Designing an antibody Fv against a DUF1905 domain-containing protein

This site on a DUF1905 domain-containing protein from Pseudomonadota poses a mixed chemical problem. Aromatic rings sit among arginines, lysines and glycine-containing loops, so a binder has to cover nonpolar surface without leaving polar groups stripped of water and unpartnered. All structures and binding outcomes here are computed rather than measured.

Target sequence: MLDETFRAKVWTQESTGAWHFVTLPANLSKRIRTLTAGQLKPFGSFRVKARTGLTRWETSLFHDSKRDAFLLPVKADVRRKEKIKIGDAIEVSVSFDLPG

Starting Fv: VH: DVQLQESGPSLVKPSQTLSLTCSVTGDSPINGTDSWIRKFPGNRLEYMGYVDYDEETYYNPSLKSRISITRDTSKNQYYLDLNSVTTEDTATYYCANNGSGYWGQGTLVTVSA VL: DIVLTQSPATLSVTPGNSVSLSCRASQSVDFELHWYQQKSHESPRLLIKFATMSASGIPSRFSGSGSGTDFTLSINSVETEDFGMYFCQQSQDEPMTFGGGTKLEIK

This is the structural model for those sequences.
């Protein structure tokens, strides 16, 4: 089991109704890619458990080849519960089991 | 940013091996899944297989032991070998990088006696 | 194999009108659903990845929605350069599969 915490700014590609993401730091992203090598889905996604504040959710990390970093979706219900808006810096934990 | 280009024969005889090369140019892509996809007459797309970050391969079961995908990162190239072709392998063949969304222009390969 | 069913097979539209294209999966693909455009004599171009994320350089009139089994590509105010084939693709399970496509044509 790995559990990593980071701070990141919430962003979106489009204004209203678009998905919201945080970008994992580059060094954490490289470490995750190394630890999950050979087990990423073909588009570079990987299943994780996420937490911010008191809210937990399950989602996937999505690899962004332009940034060489993972993106984490911050779902709408999480944003409502934690009162998160575009531009907010949040502390996020991601955890996953090492593949066996 | 990145361009992919297929090269190889446009005509292959039945029972022969179809061999194609994908050349990648532009900014060196971060290691990802390097894929081959084909489009049959009638617009049906088939995902053939890929080579992943660790040089592990996945092949569509429909192609089983007929397919081989390999990569040479020193040349920025990866390759498709499809053994024992029949006329049903006539298709436009594309190389593509998953996730980044870059595709080659495609190359039509006809399998005909 | 996960079957992706695209509907309608052909969609006729007058430029300036908006359209929605459907892709339905035979089992959940979560957010692992991608949309491509292929115009005549061109290679496929990625429009939307992971159901909702626009690819680089894609006009804002293209948007994706859905998760699980039911997905939509929306094109607001269709332009003449938008006519062509649209495919969905899933990357949740191997083999990765494509839908049969929707042809977008001028009315």
């Amino acid at each position: 089991m790995l559990d990593e915490t980071f701070r990141a700014k919430v962003w979106t590609q489009e204004s209203t109704g678009a998905w919201h993401f945080v970008t994992l730091p580059a060094n954490l992203s490289k470490r995750i890619r190394t630890l999950t090598a050979g087990q990423l889905k073909p588009f570079g996604s990987f299943r994780v458990k996420a937490r911010t504040g008191l809210t937990r959710w399950e989602t996937s990390l999505f690899h962004d080849s332009k940034r060489d970093a993972f993106l984490l979706p911050v779902k709408a219900d999480v944003r409502r519960k934690e009162k998160i808006k575009i531009g907010d810096a949040i502390e996020v934990s991601v955890s996953f089991d090492l593949p066996g | 940013d990145v361009q992919l280009q297929e090269s190889g024969p446009s005509l292959v005889k039945p029972s022969q091996t179809l061999s194609l090369t994908c050349s990648v140019t532009g900014d060196s892509p971060i290691n990802g899944t390097d894929s081959w996809i084909r489009k049959f007459p009638g617009n049906r797309l088939e995902y053939m297989g890929y080579v992943d970050y660790d040089e592990e391969t996945y092949y569509n079961p429909s192609l089983k032991s007929r397919i081989s995908i390999t990569r040479d990162t020193s040349k920025n190239q990866y390759y498709l070998d499809l053994n024992s072709v029949t006329t049903e392998d006539t298709a436009t063949y594309y190389c593509a990088n998953n996730g980044s969304g870059y595709w080659g222009q495609g190359t039509l390969v006809t399998v005909s006696a | 194999d996960i079957v992706l069913t695209q509907s309608p097979a052909t969609l006729s539209v007058t430029p300036g009108n908006s359209v929605s294209l459907s892709c339905r999966a035979s089992q959940s693909v979560d957010f692992e659903l991608h949309w491509y455009q292929q115009k005549s004599h061109e290679s496929p171009r990625l429009l939307i990845k992971f159901a909702t994320m626009s690819a680089s350089g894609i006009p804002s009139r293209f948007s994706g929605s859905g998760s699980g089994t039911d997905f939509t590509l929306s094109i607001n105010s269709v332009e003449t350069e938008d006519f062509g084939m649209y495919f969905c693709q899933q990357s949740q399970d191997e083999p990765m599969t494509f839908g049969g496509g929707t042809k977008l044509e001028i009315k």

Numbering runs sequentially along each chain, not by an antibody scheme, and binder residues are marked heavy or light. At the start, heavy Thr33, Tyr50 and Asn98 and light His34, Phe50, Gln89, Ser91 and Met96 gather around target Pro42 and Phe43. Light Phe31 and Met53 cover a patch formed by target Trp19, Phe21, Phe62 and Leu71. Each trial modifies the parent sequence, meaning the best design so far.

In trial 1, heavy T33S/N98S with light F50L weakens the predicted association relative to the parent sequence. The original heavy residues rest on target Pro42, while light Phe50 lies against target Phe43, Ser45 and Phe62. Smaller side chains may loosen this packing, but the variant cannot be placed reliably.

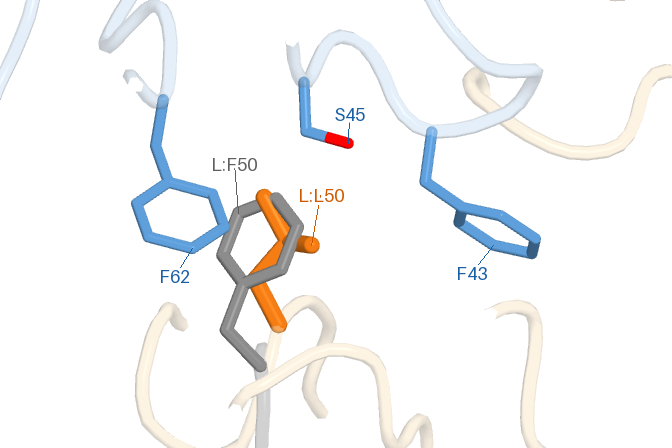
Light F50L near target Phe43, Ser45 and Phe62, with the old side chain gray, the new one orange and target residues blue. The close-ups each come from a single predicted structure, whose polar contacts are dashed; the discussion ignores those that don't recur across predictions.

As for heavy N31T in trial 2, the Fv is predicted to bind about as well as before. The CDR-H1 asparagine only grazes target Arg33 and threonine finds no lasting partner, so little seems to be at stake. Asparagine stays.

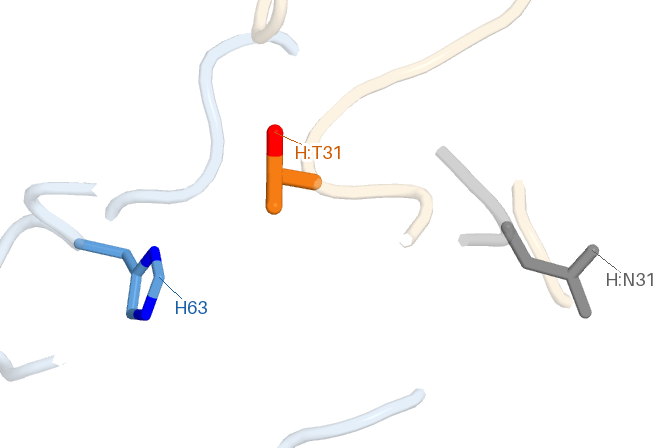
Heavy N31T, shown with target His63.

Trial 3 tests heavy S100Y, and the prediction is unfavorable. This CDR-H3 serine has no consistent target contact and the variant's pose is uncertain, so contacts do not explain the loss.

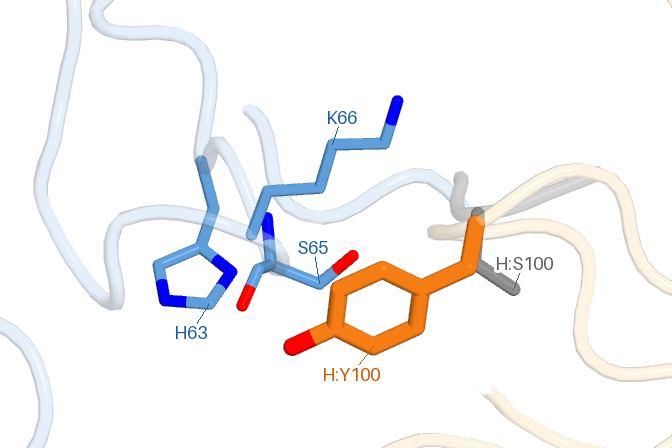
Heavy S100Y with target His63, Ser65 and Lys66.

In trial 4, the light M96I variant's affinity is estimated to be lower than the parent's. The CDR-L3 methionine fits against target Pro42 and Phe43. Stiffer, branched isoleucine may follow that surface less well, though no dependable pose confirms it.

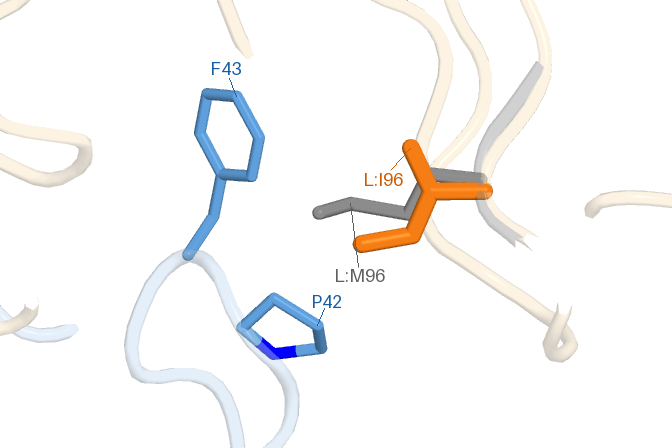
Light M96I with target Pro42 and Phe43.

Trial 5 sets light F31W against the parent sequence, and their predicted binding is about level. The CDR-L1 phenylalanine meets target Trp19 and Phe62. Another aromatic ring could plausibly serve, but tryptophan's placement is unresolved, and it is not kept.

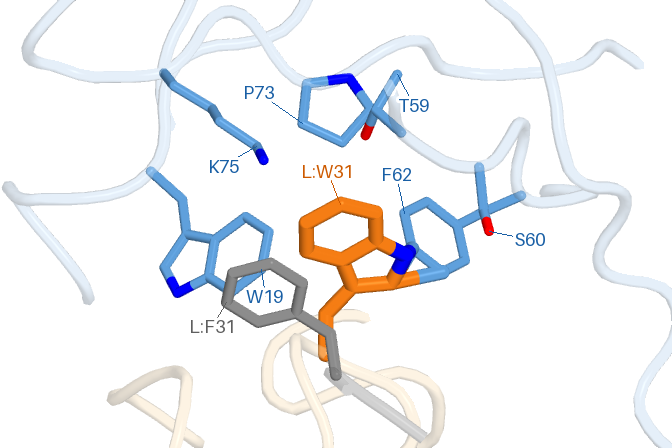
Light F31W with target Trp19, Phe62 and Pro73.

Adding heavy N98V in trial 6 is expected to leave binding much the same. Asparagine touches target Pro42 and Phe43, whereas valine retains only Phe43. New contacts from light Thr52 to target Thr16 and light Ser91 to target Lys41 may compensate. The starting design remains the parent.

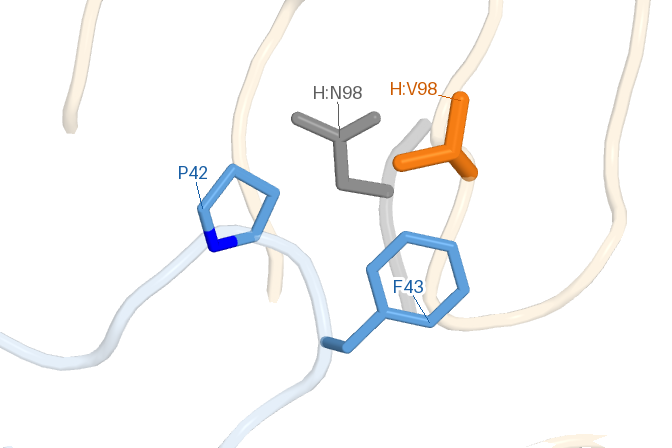
Heavy N98V with target Pro42 and Phe43.

In trial 7, heavy Y53A/G99E/S100Y strengthens the predicted association and becomes the parent sequence. These positions previously made little or no contact. Heavy Ala53 now forms a backbone hydrogen bond with target Gly38. Heavy Glu99 makes a salt bridge to target Arg33, bonds backbone to backbone with Pro42 and rests against Phe43 and Gly44, while heavy Tyr100 hydrogen-bonds to the same arginine. Because S100Y alone was unfavorable, its value probably depends on its companions.

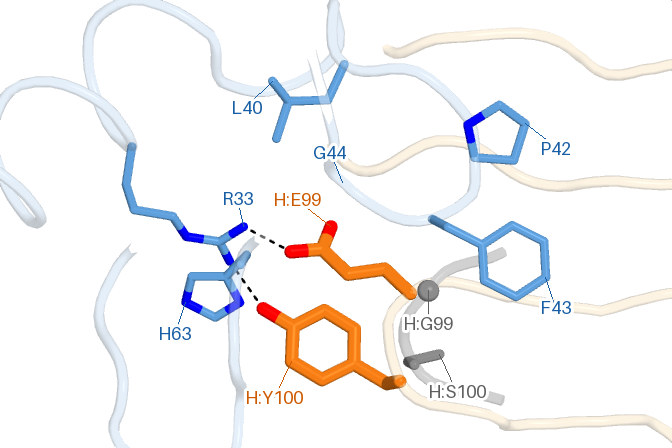
Heavy G99E/S100Y with target Arg33, Pro42, Phe43 and Gly44.

With heavy T33I and light F50L/A55Y in trial 8, predicted binding ends up far worse. Isoleucine lacks the hydroxyl with which heavy Thr33 can now bond to the backbone of target Leu40, and leucine removes light Phe50's ring. Light Ala55 only brushes target Lys66. Without a trustworthy pose, the cause remains open.

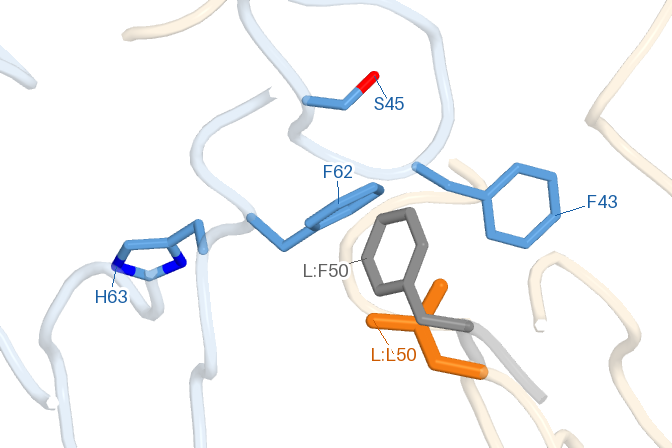
Light F50L with target Phe43, Ser45, Phe62 and His63.

Trial 9 evaluates light M53D, and the computed effect is unfavorable. The CDR-L2 methionine covers target Phe21 and Leu71. Aspartate instead hydrogen-bonds to target Ser65 and sits near Asp64. The new bonds apparently cannot repay the lost nonpolar packing and the meeting of negative charges.

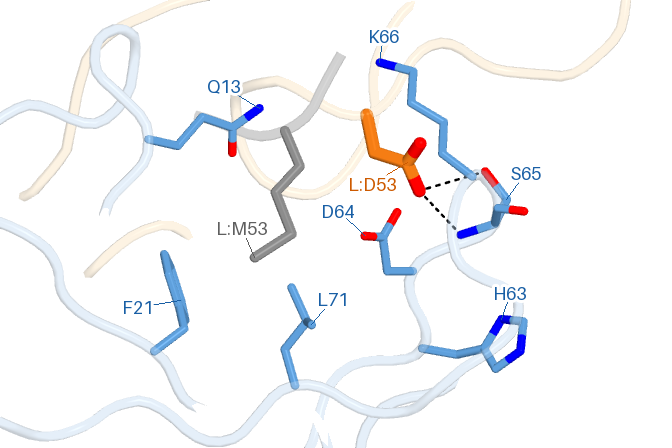
Light M53D with target Phe21, Asp64, Ser65 and Leu71.

For heavy D52L with light H34E in trial 10, estimated affinity falls below the parent's. Heavy position 52 shifts its contact from target Gly38 to Gln39, and light Glu34 lies against target Phe43 as histidine did. Heavy Glu99 and light Met96 both lose that ring, and the former also loses its bond to target Pro42. A carboxylate at light position 34 may unsettle the pocket, although the leucine could also be responsible.

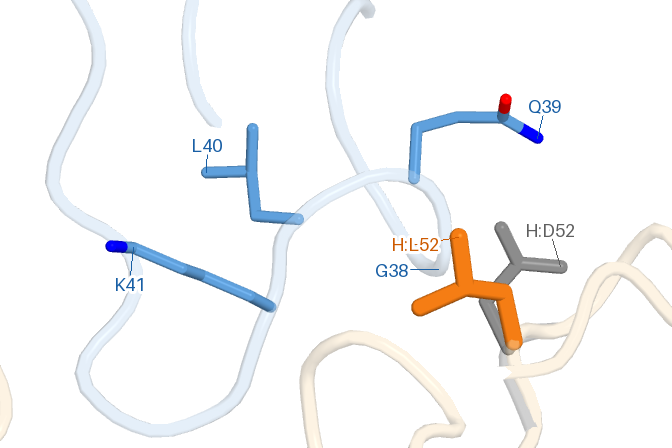
Heavy D52L with target Gly38, Gln39, Leu40 and Lys41.

Trial 11 pairs heavy S35G with light F50L and is predicted to underperform the parent by a wide margin. Heavy Ser35 scarcely reaches target Pro42, but glycine might loosen the local structure while leucine gives up aromatic packing. No reliable pose is available to check this.

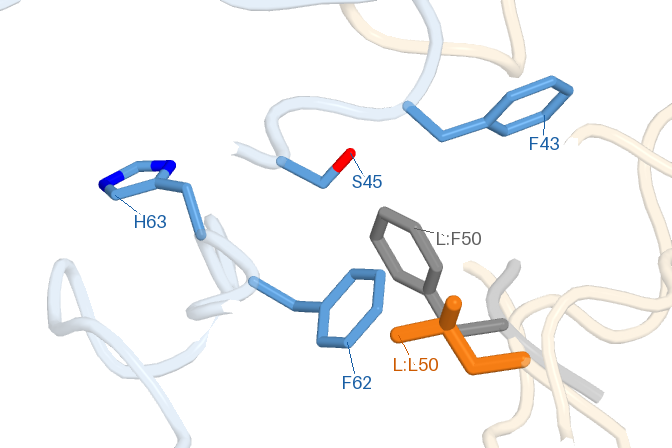
Light F50L beside target Phe43, Ser45 and Phe62.

Adding heavy Y100K and light F50I/T52E in trial 12 is expected to weaken binding. Lysine puts a positive charge where tyrosine bonded to target Arg33, and light Phe50 again loses its ring. Light Thr52 only skims target Gln13 and Trp19. Either of the first two changes could hurt, but the variant's geometry is uncertain.

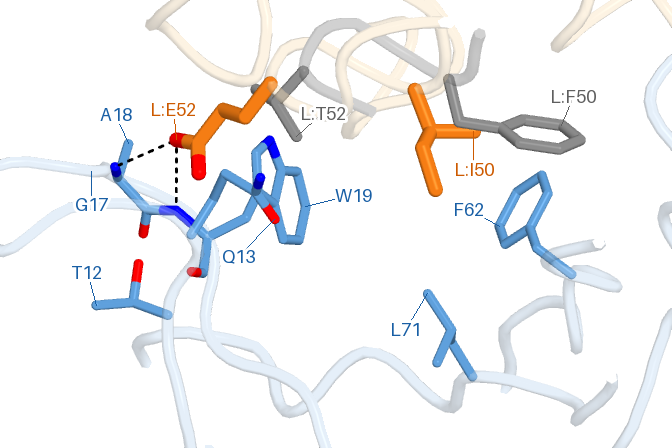
Light F50I/T52E with target Gln13, Trp19, Phe62 and Leu71.

Relative to the parent sequence, light F50L/S54E/S91T in trial 13 weakens the modelled association. Light Phe50 and Ser91 both adjoin target Phe43, the latter also bonding to Lys41, while light Ser54 hardly meets target Lys66. Reshaping the pocket around target Phe43 may be costly, though the new contacts cannot be assigned.

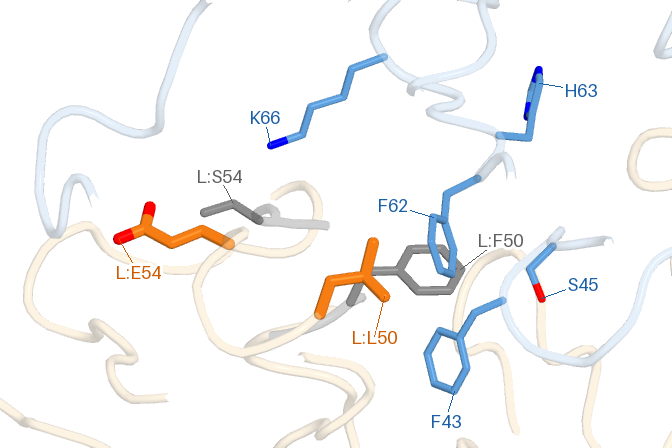
Light F50L/S54E with target Phe43, Phe62 and Lys66.

As for heavy T33F with light H34Q/K49Y in trial 14, the Fv is predicted to bind far worse. Phenylalanine cannot reproduce threonine's side-chain hydrogen bonding near target Leu40 and may crowd Pro42. Light His34 flanks target Phe43, which light Lys49, in the framework, only grazes. No clear pose emerges to separate these effects.

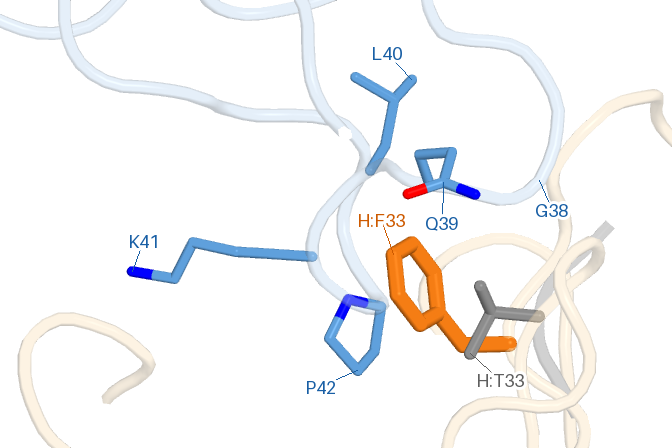
Heavy T33F with the target loop from Gly38 to Pro42.

Trial 15 tests heavy D52N/D54S, and the prediction is strongly favorable, giving a new parent sequence. Previously, heavy Asp52 leaned on target Gly38 and heavy Asp54 bonded to target Gln39. Both replacements hydrogen-bond to the Gly38 backbone, and serine keeps the Gln39 bond. Unlike charged aspartate, these side chains can donate hydrogen bonds, which probably suits a loop's exposed carbonyls. Heavy Asn31 also gains bonds to the backbone of target Lys41 and Pro42, and heavy Ile30 reaches target Arg33.

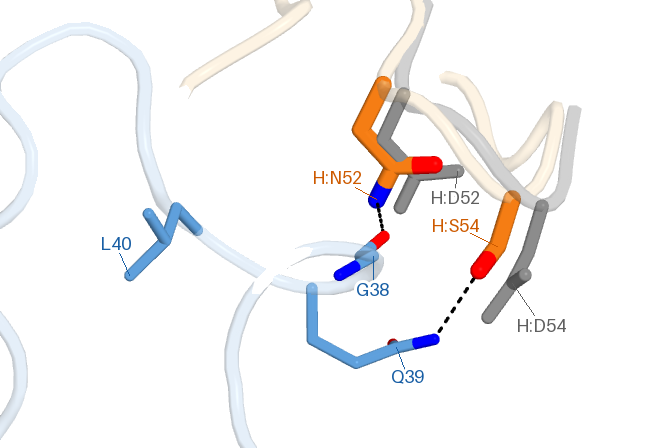
Heavy D52N/D54S with target Gly38, Gln39 and Leu40.

In trial 16, heavy E56Q/Y100F with light S54D has a lower estimated affinity than the parent. Heavy Phe100 settles against target Pro42 and Phe43 but lacks tyrosine's hydrogen bond to Arg33. Light position 54 loses its backbone bond to target Lys66, while heavy position 56 stays marginal beside target Gln39. The lost polar contacts may outweigh the added packing.

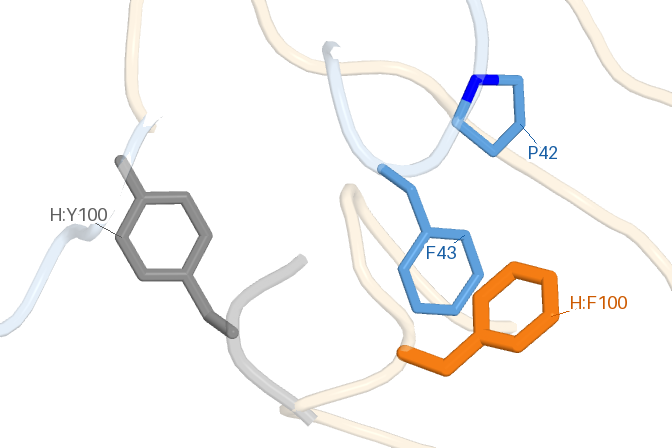
Heavy Y100F with target Pro42 and Phe43.

Trial 17, heavy N98E, is predicted to outperform the parent and is carried forward. Glutamate contacts target Pro42 and Phe43 just as asparagine did, so its own partners do not explain the gain. The benefit may be indirect: heavy Asn52 now meets target Gln39 and heavy Ala53 regains its backbone bond to target Gly38, although heavy Ser54 loses packing there.

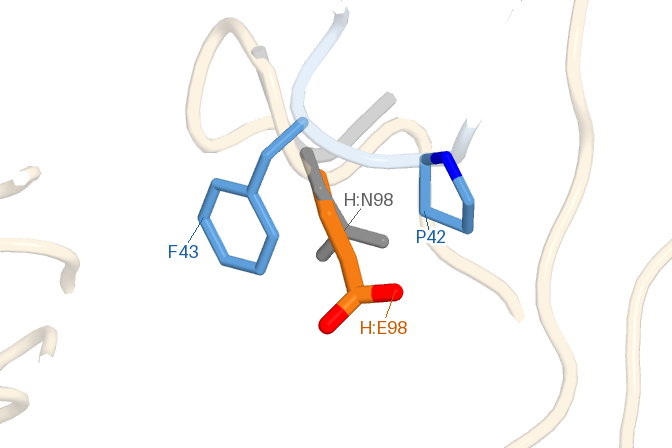
Heavy N98E with target Pro42 and Phe43.

Adding heavy G32K and light A51T/Q92R in trial 18 is expected to tighten binding, and all are kept. Heavy position 32 has no stable target contact before or after, and light position 51 still only brushes target Trp19. Light Arg92 lies against target Arg47, which glutamine hardly reached. Arginines can stack despite their like charges, but the contacts offer no firm explanation.

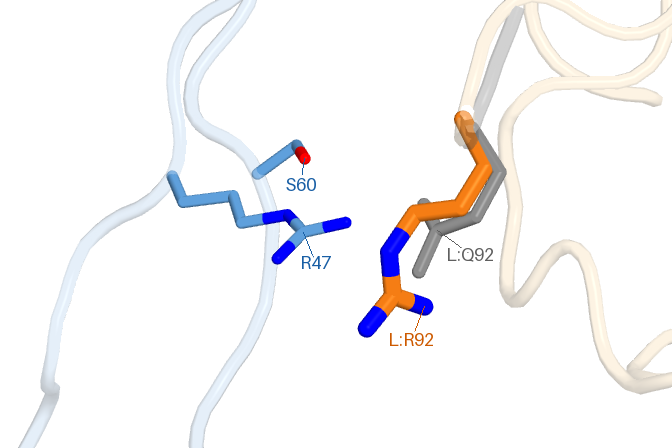
Light Q92R with target Arg47 and Ser60.

The best design overall carries heavy G32K/D52N/Y53A/D54S/N98E/G99E/S100Y and light A51T/Q92R. Its interface is modelled with confidence, and it is predicted to bind far better than the start.

Final Fv: VH: DVQLQESGPSLVKPSQTLSLTCSVTGDSPINKTDSWIRKFPGNRLEYMGYVNASEETYYNPSLKSRISITRDTSKNQYYLDLNSVTTEDTATYYCANEEYGYWGQGTLVTVSA VL: DIVLTQSPATLSVTPGNSVSLSCRASQSVDFELHWYQQKSHESPRLLIKFTTMSASGIPSRFSGSGSGTDFTLSINSVETEDFGMYFCQQSRDEPMTFGGGTKLEIK

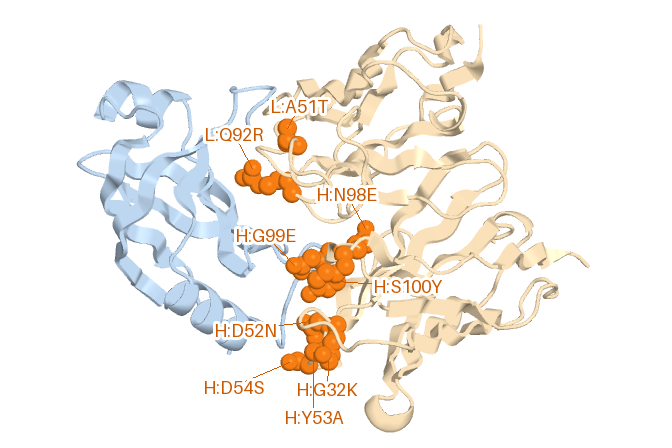
The final complex, with the target pale blue, the binder pale orange and side chains that differ from the start as orange spheres.

The predictions favor a binder that encloses target Pro42 and Phe43 while hydrogen-bonding to the loop backbone just before them. That means keeping light His34, Phe50, Ser91 and Met96 around the ring, threonine at heavy 33, and compact, neutral residues at heavy 52 to 54. In CDR-H3, they favor heavy Glu98 against the loop, with heavy Glu99 and Tyr100 together engaging target Arg33. The target's nonpolar patch suits an aromatic ring at light 31 and methionine at light 53.

Single substitutions argue against aspartate at light 53 and isoleucine at light 96. Every replacement of light Phe50, light His34 or heavy Thr33 also accompanies weaker predicted binding, so these are best left alone, although none is tested in isolation.